The target is Armadillo repeat-containing X-linked protein 1 from bears (Ursidae), possibly a single domain of it.

Target sequence: MGRTREAGCVAAGVVIGAGACYCVYRLTWGRDENFFALLFLGNYFTKIQIMKLIINFTENPAMTRELVSCKVPSELISLFNKEWDREILLNILTLFENINDNIKNEGLASSKKEFSRSSLFFLFKESGVCVKKIKALANHNDLVVKVKVLKVLTKL

Starting minibinder sequence: SERRRRARELQRQAEEIERRLAELAEKYAEKAKKSGSNGAELMFAALKEFAELAAKLSEIIEQLNEVLS

Structure prediction before any mutation:
């Protein structure tokens, strides 16, 4: 059983060449569904496209229920950092806003025992960590970011 | 100049992969609007296609870094 010898090549970074896709699928499939791991496997452009895709998924309540149960890497919270550019910040703020709107609209808050502590639901709704990070962005230098932060915070 | 031509070809290939990533995002956004009970299957299909293109793009970027070093 030599299947664990490839485990290090995906966790540390993207495996270049013919094996990259295979390694990603084998490791993510064998552990947990980790859709959000894609955000951290690619370059800046890939990150933007995946964030836009996830945001589009959140416009469908049925898709949102699937998304909030997904396991998320702890690195996701790093996207709420003032050092990111405008587009990254606007996208993660929009994702946060949409998820929380859908949790409210679908009554998912009363079902919080159905979601693991590793889930997007817990990170965005229960942990309080994202709200703290968003509050720190209220004094951001970019006016567009500040306006978005204020909008998100007034919704709770 | 041979090095510069190789770099421009790699850049063109990267731009093509980036275009395909944007097309995939649009494709799956449209599918998500129509999705009913198959959300998990749609998410995994997206995962597979995006991972394949992201891996190709990473390979091209690595080659470009080698050419430019």

All structures and binding effects here are computed predictions, not experimental measurements.

## Variant 1

The A32V/A40V/M43S mutant should bind far less avidly than the starting design, which remains the working design. No reliable complex emerges. Binder Met43 lies against target Phe57, Met63, Glu66 and Leu67, and serine probably leaves that largely hydrophobic patch uncovered, though the two valines may share the blame.

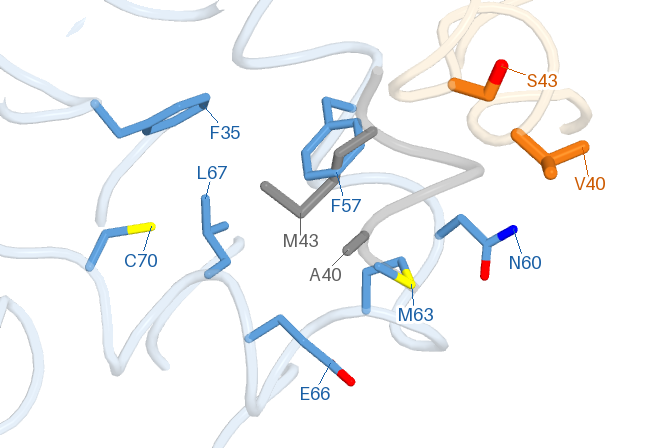
M43S and A40V near target Phe57, Met63 and Glu66, with old side chains gray, new ones orange and target residues blue. Dashes in these pictures mark polar contacts in a single prediction; a bond that most other predictions lack is treated as absent in the text.

## Variant 2

Compared with the working design, the binder carrying E18Q, S35A and M43F shows a large loss of predicted affinity. Its placement becomes uncertain. Beforehand, binder Glu18 rests on target Phe45, and binder Ser35 makes a backbone hydrogen bond to target Asn60. Either could be disturbed, or a rigid ring may fit poorly where methionine could flex.

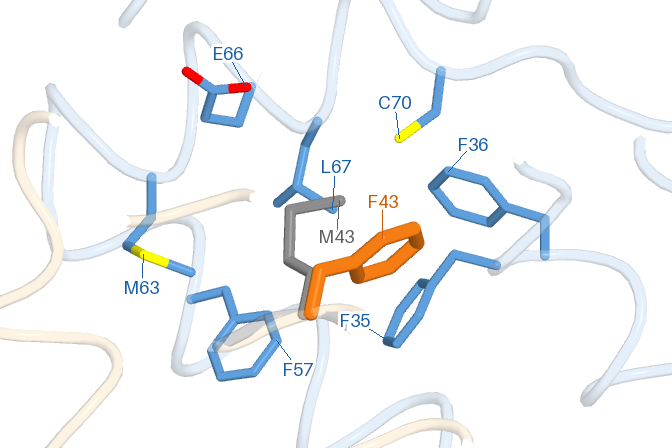
M43F, overlaid on the earlier pose, among target Phe35, Phe57, Met63 and Leu67.

## Variant 3

Combining Y28D, L47F and E59D probably impairs binding severely. The original side chains meet target Phe57, Phe35/Leu38 and Gly17, respectively, and the new ones cannot be placed with confidence. Trading an aromatic ring for a charge beside target Phe57 is one plausible cause.

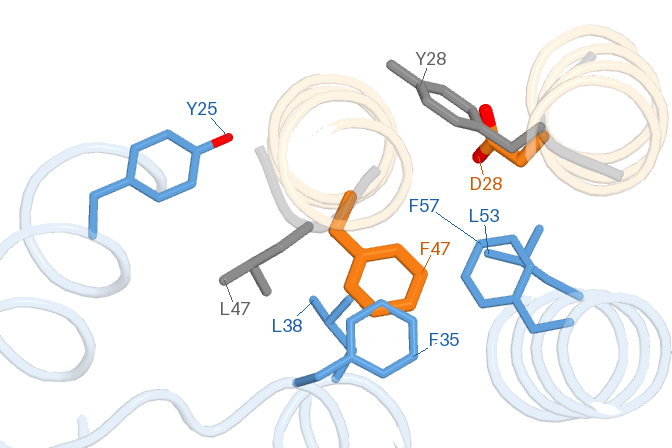
L47F and Y28D, overlaid on the earlier pose, with target Phe35, Leu38 and Phe57.

## Variant 4

The A22N/A46K/K48V mutant should bind much more weakly than the working design. It has no dependable binding mode. Binder Ala22 only grazes target Gln49 and binder Lys48 has no steady partner, but binder Ala46 faces target Phe35, Leu53 and Phe57. Lysine there would presumably force a long, charged side chain into hydrophobic surroundings.

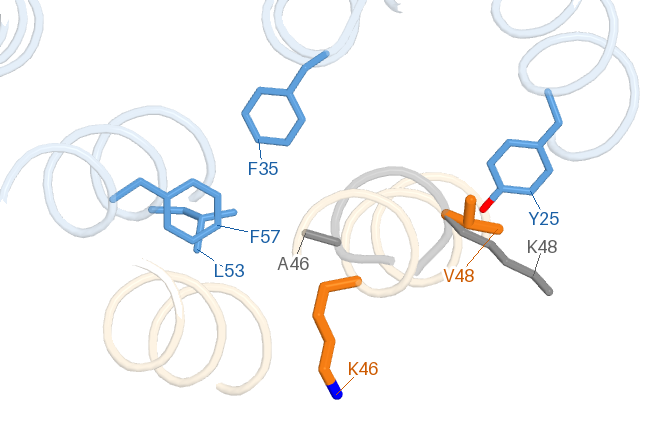
K48V and A46K, overlaid on the earlier pose, with target Tyr25, Phe35, Leu53 and Phe57.

## Variant 5

With A40K, A55G and L57H, the binder shows a gain in predicted affinity and becomes the working design. Where leucine only brushed the surface, binder His57 hydrogen-bonds to target Asn43 and leans on target Phe45. Binder Lys40 reaches target Glu66 better than alanine did, pairing opposite charges.

Binder Gly55 makes little contact, but the pose adjusts and binder Ala54 meets target Thr46. The new polar pairings look helpful, though neither is tested alone.

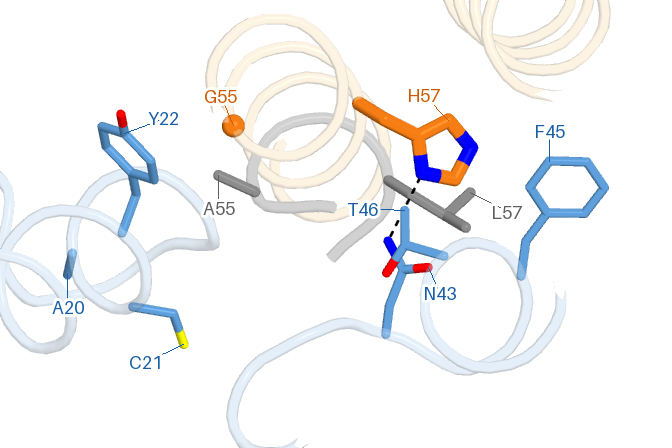
L57H and A55G with target Tyr22, Asn43, Phe45 and Thr46.

## Variant 6

Adding A25E, A46E and G55Y probably weakens binding sharply. Three small residues with only glancing contacts grow much larger, and no convincing complex results. Both glutamates would sit near target Leu53, so crowding and buried charge are reasonable suspects.

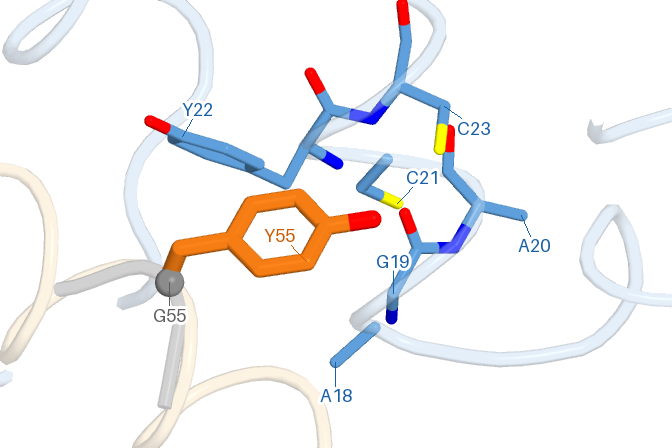
G55Y, overlaid on the earlier pose, near target Cys21 and Tyr22.

## Variant 7

The A32S/G39A/M43L/N65D mutant should bind more avidly than the working design, and all four replacements carry forward. Binder Leu43 keeps methionine's partners and adds target Phe35. Binder Ala39 settles against target Ala62 and Met63, where glycine hardly reached.

Binder Ser32 retains target Phe57 and picks up target Met63 and a backbone hydrogen bond to target Asn60, while binder Asp65 has no lasting contact. Fuller packing around target Met63 may explain the gain.

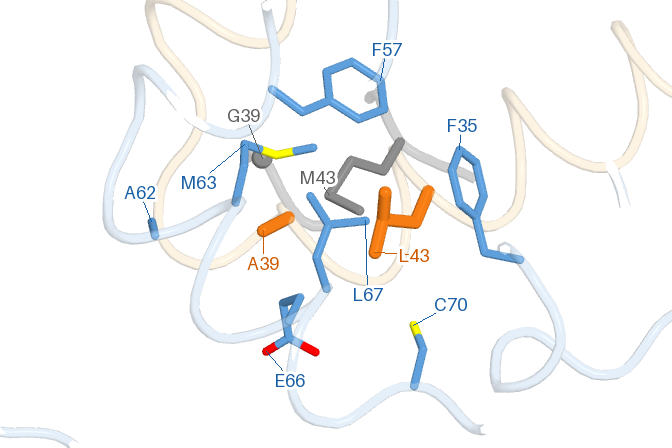
M43L and G39A with target Phe35, Phe57, Ala62 and Met63.

## Variant 8

Relative to the working design, the binder carrying A39M and L42Q shows a steep drop in predicted affinity. Both original residues cover target Met63, and the variant has no trustworthy pose. Methionine may be too long for alanine's space, while glutamine puts a polar group into a hydrophobic contact.

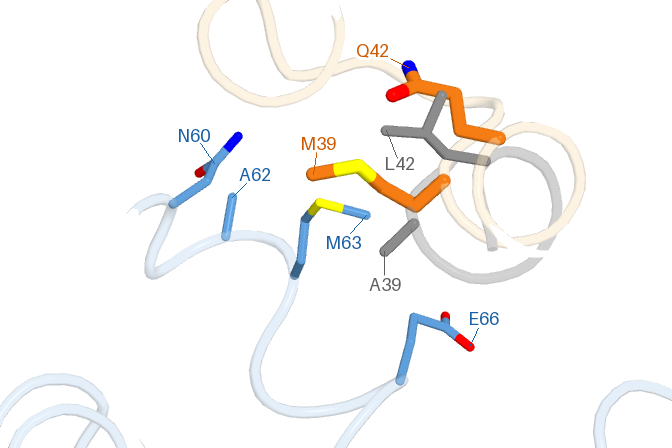
A39M and L42Q near target Ala62 and Met63.

## Variant 9

L21F with Y28V probably impairs binding greatly. Locally, little looks amiss: binder Phe21 keeps target Phe45 and adds target Gln49, and binder Val28 keeps target Phe57 and adds target Leu53. However, the binder moves, and its Ala29, Ser32 and Ser35 lose their packing against target Asn56, Phe57 and Met63, respectively. Those losses may outweigh the gains.

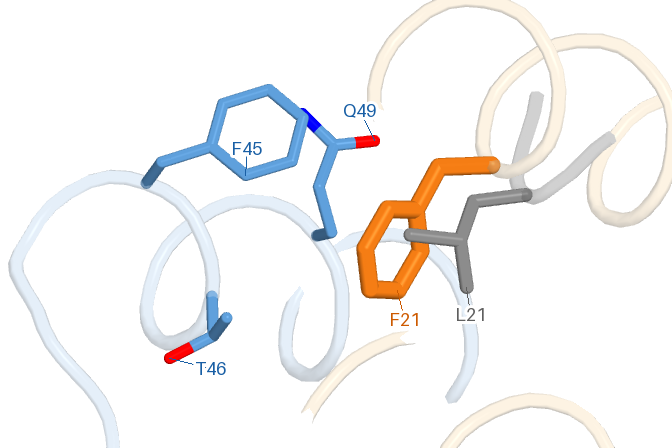
L21F beside target Phe45, Thr46 and Gln49.

## Variant 10

The A22K/A46E mutant should bind far less tightly than the working design. No reliable arrangement is found. Binder position 22 is peripheral, near target Gln49, so the likelier culprit is another charge at binder position 46, facing target Phe35 and Phe57.

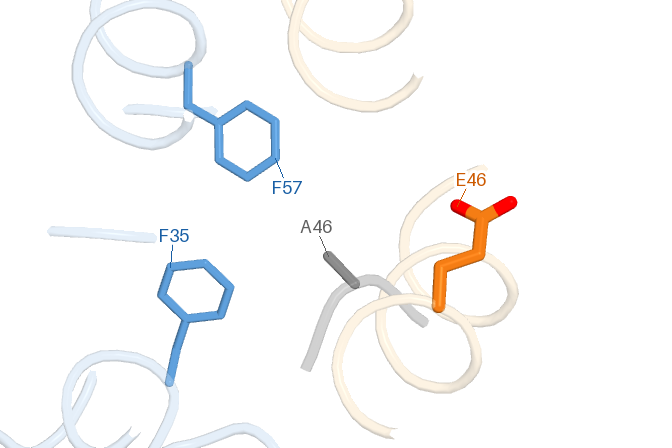
A46E, overlaid on the earlier pose, with target Phe35 and Phe57.

## Variant 11

The binder carrying L21I and V42 in place of leucine (L42V) shows higher predicted affinity and takes over as the working design. Binder Ile21 holds target Phe45 and adds target Gln49, while binder Val42 still covers target Met63. As the pose shifts, binder Ser35 trades packing on target Met63 for a hydrogen bond to target Asn60, and binder Ala46 and Leu47 engage target Phe35 and Glu33, respectively.

Binder Phe21 also reaches target Gln49 in variant 9, so the overall reseating seems a better explanation than that contact.

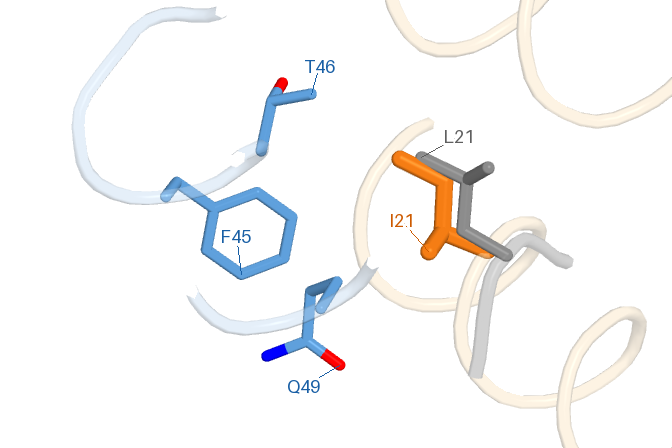
L21I beside target Phe45, Thr46 and Gln49.

## Variant 12

Together, K40E, V42F and E66S probably impair binding. Binder Glu40 puts a negative charge beside target Glu66, where lysine offered a complementary one. Binder Phe42 adds target Phe57, but the pose changes, separating binder Ile21 from target Phe45 and costing binder Ser35 its new hydrogen bond. Binder position 66 has no steady contact either way, so repulsion and bulk are the likelier causes.

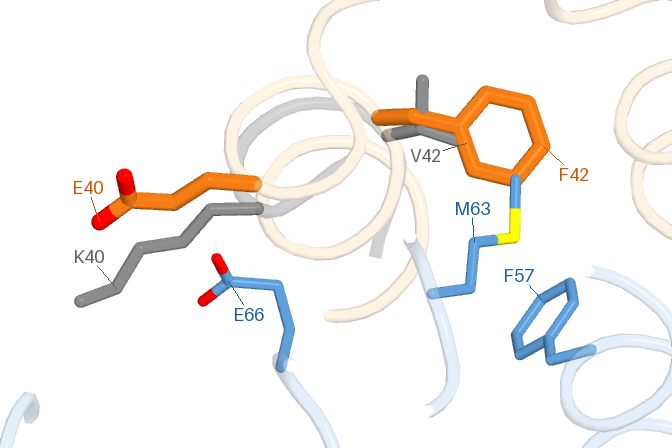
V42F and K40E with target Phe57, Met63 and Glu66.

## Variant 13

The Y28W/G36I mutant should bind less avidly than the working design. Binder Trp28 still lies on target Phe57, and binder Ile36, in the loop, skims target Ala62 as glycine did. The cost seems indirect: the binder shifts, and its Ser35, Ala46 and Leu47 give up the contacts gained in variant 11.

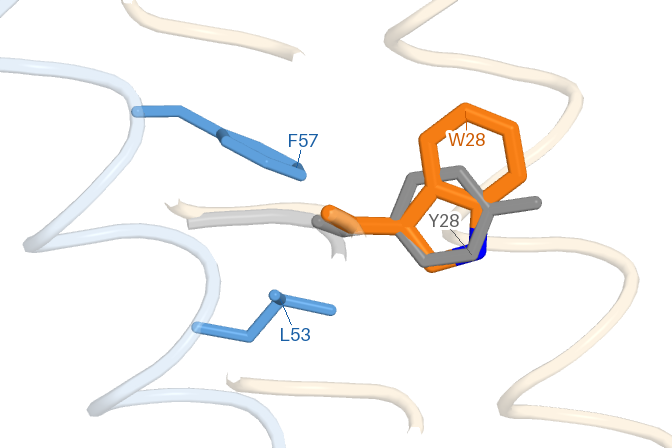
Y28W beside target Leu53 and Phe57.

## Variant 14

Against the working design, the binder with E18A, A46D and L47A shows a large loss of modelled affinity. Its position cannot be established. The alanines trim side chains that touch target Phe45 and a broad patch around target Phe35 and Leu38, while binder Asp46 would bring charge against target Phe35. Any of these could contribute.

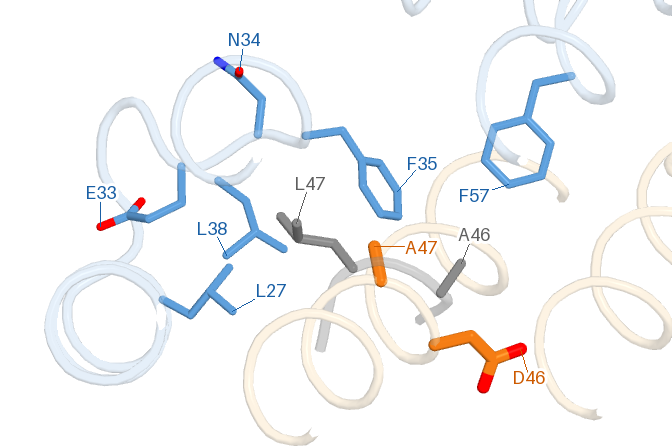
L47A and A46D, overlaid on the earlier pose, with target Glu33, Phe35 and Leu38.

## Variant 15

The combination F44Y/A54V/E66I probably makes little difference to binding, and the working design is kept. Binder Tyr44 and Val54 reach target Glu33 and Leu41, respectively, where their predecessors contributed little, and binder Ile66 finds no partner. Meanwhile binder Phe50 slips off target Gln49 and Ile50, and binder His57 off target Phe45. Gains and losses may cancel.

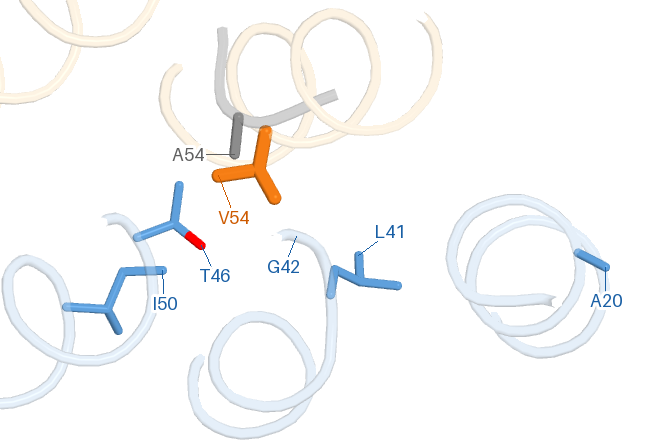
A54V near target Leu41, Thr46 and Ile50.

## Variant 16

The Y28N/L43W/E52R mutant should bind much less avidly than the working design. Binder Trp43 leaves target Met63, Glu66 and Leu67 for a site including target Val24, Leu53 and Ile54, suggesting it is too big for leucine's place. Binder Asn28 exchanges target Phe57 for Leu53, binder Arg52 has no steady partner, and binder Ser32 loses target Phe57, Asn60 and Met63.

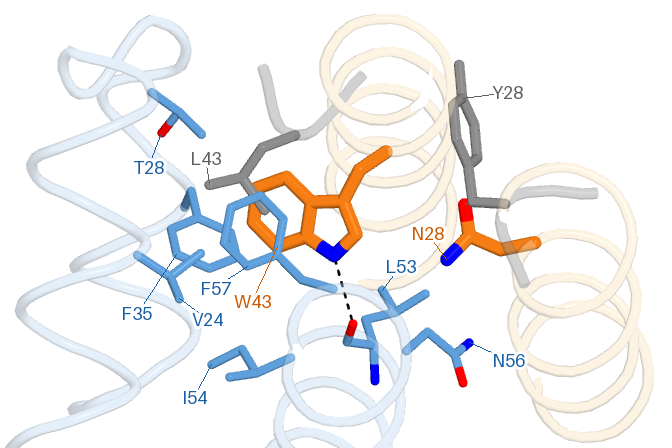
L43W and Y28N with target Val24, Leu53, Ile54 and Phe57.

## Variant 17

Compared with the working design, the binder carrying A22I, A29T and E62I shows a gain in predicted affinity, and all three replacements are kept. Binder Thr29 packs against and hydrogen-bonds to target Asn56, which alanine only grazed. In the adjusted pose, binder Ile22 newly brushes target Phe45 and Gln49, and binder Ile62 brushes target Gly17 and Ala18. The hydrogen bond is an appealing explanation, but its share cannot be separated.

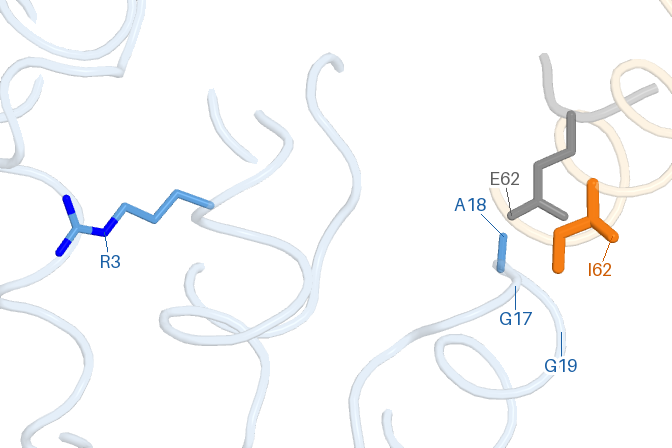
E62I near target Gly17 and Ala18.

## The resulting design

Variant 17 is the best overall and is predicted to bind far better than the starting design.

Final sequence: SERRRRARELQRQAEEIERRIIELAEKYTEKSKKSGSNAKEVLFAALKEFAELAGKHSEIIIQLDEVLS

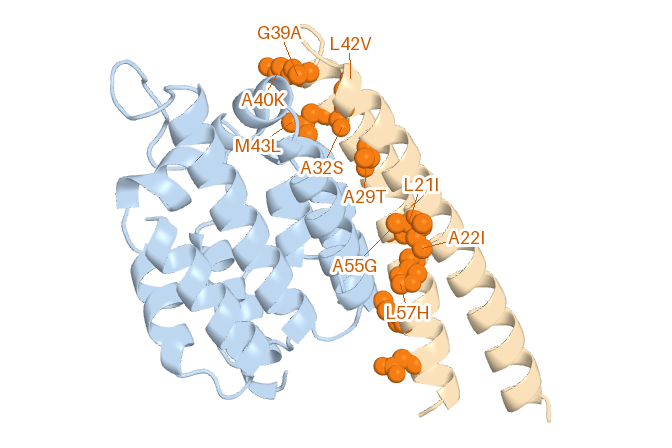
The whole final complex, with the target pale blue, the binder pale orange and side chains that differ from the start as orange spheres.

Since replacements always come in groups, the preferences at single positions are inferences. The predictions favor a hydrophobic center on the binder's second helix: Leu43, Ala46, Leu47 and Phe50 together cover target Phe35, Ile50, Leu53, Phe57 and Leu67. Compact binder Ala39 and Val42 suit target Met63. On the first helix, binder Tyr28 lies against target Phe57, and binder Glu18 and Ile21 against target Phe45.

Around that center, the predictions favor matched polar partners: binder Thr29 for target Asn56, binder Ser32 and Ser35 for target Asn60, binder His57 for target Asn43, and positively charged binder Lys40 beside target Glu66.

On the binder, they disfavor charge at position 46, an acid at 40, serine or aromatics at 43, extra bulk at 39 and 42, and every replacement tried for Tyr28 or Leu47. This target appears to want modest, well-fitted side chains that add contacts without pulling the binder off those it already has.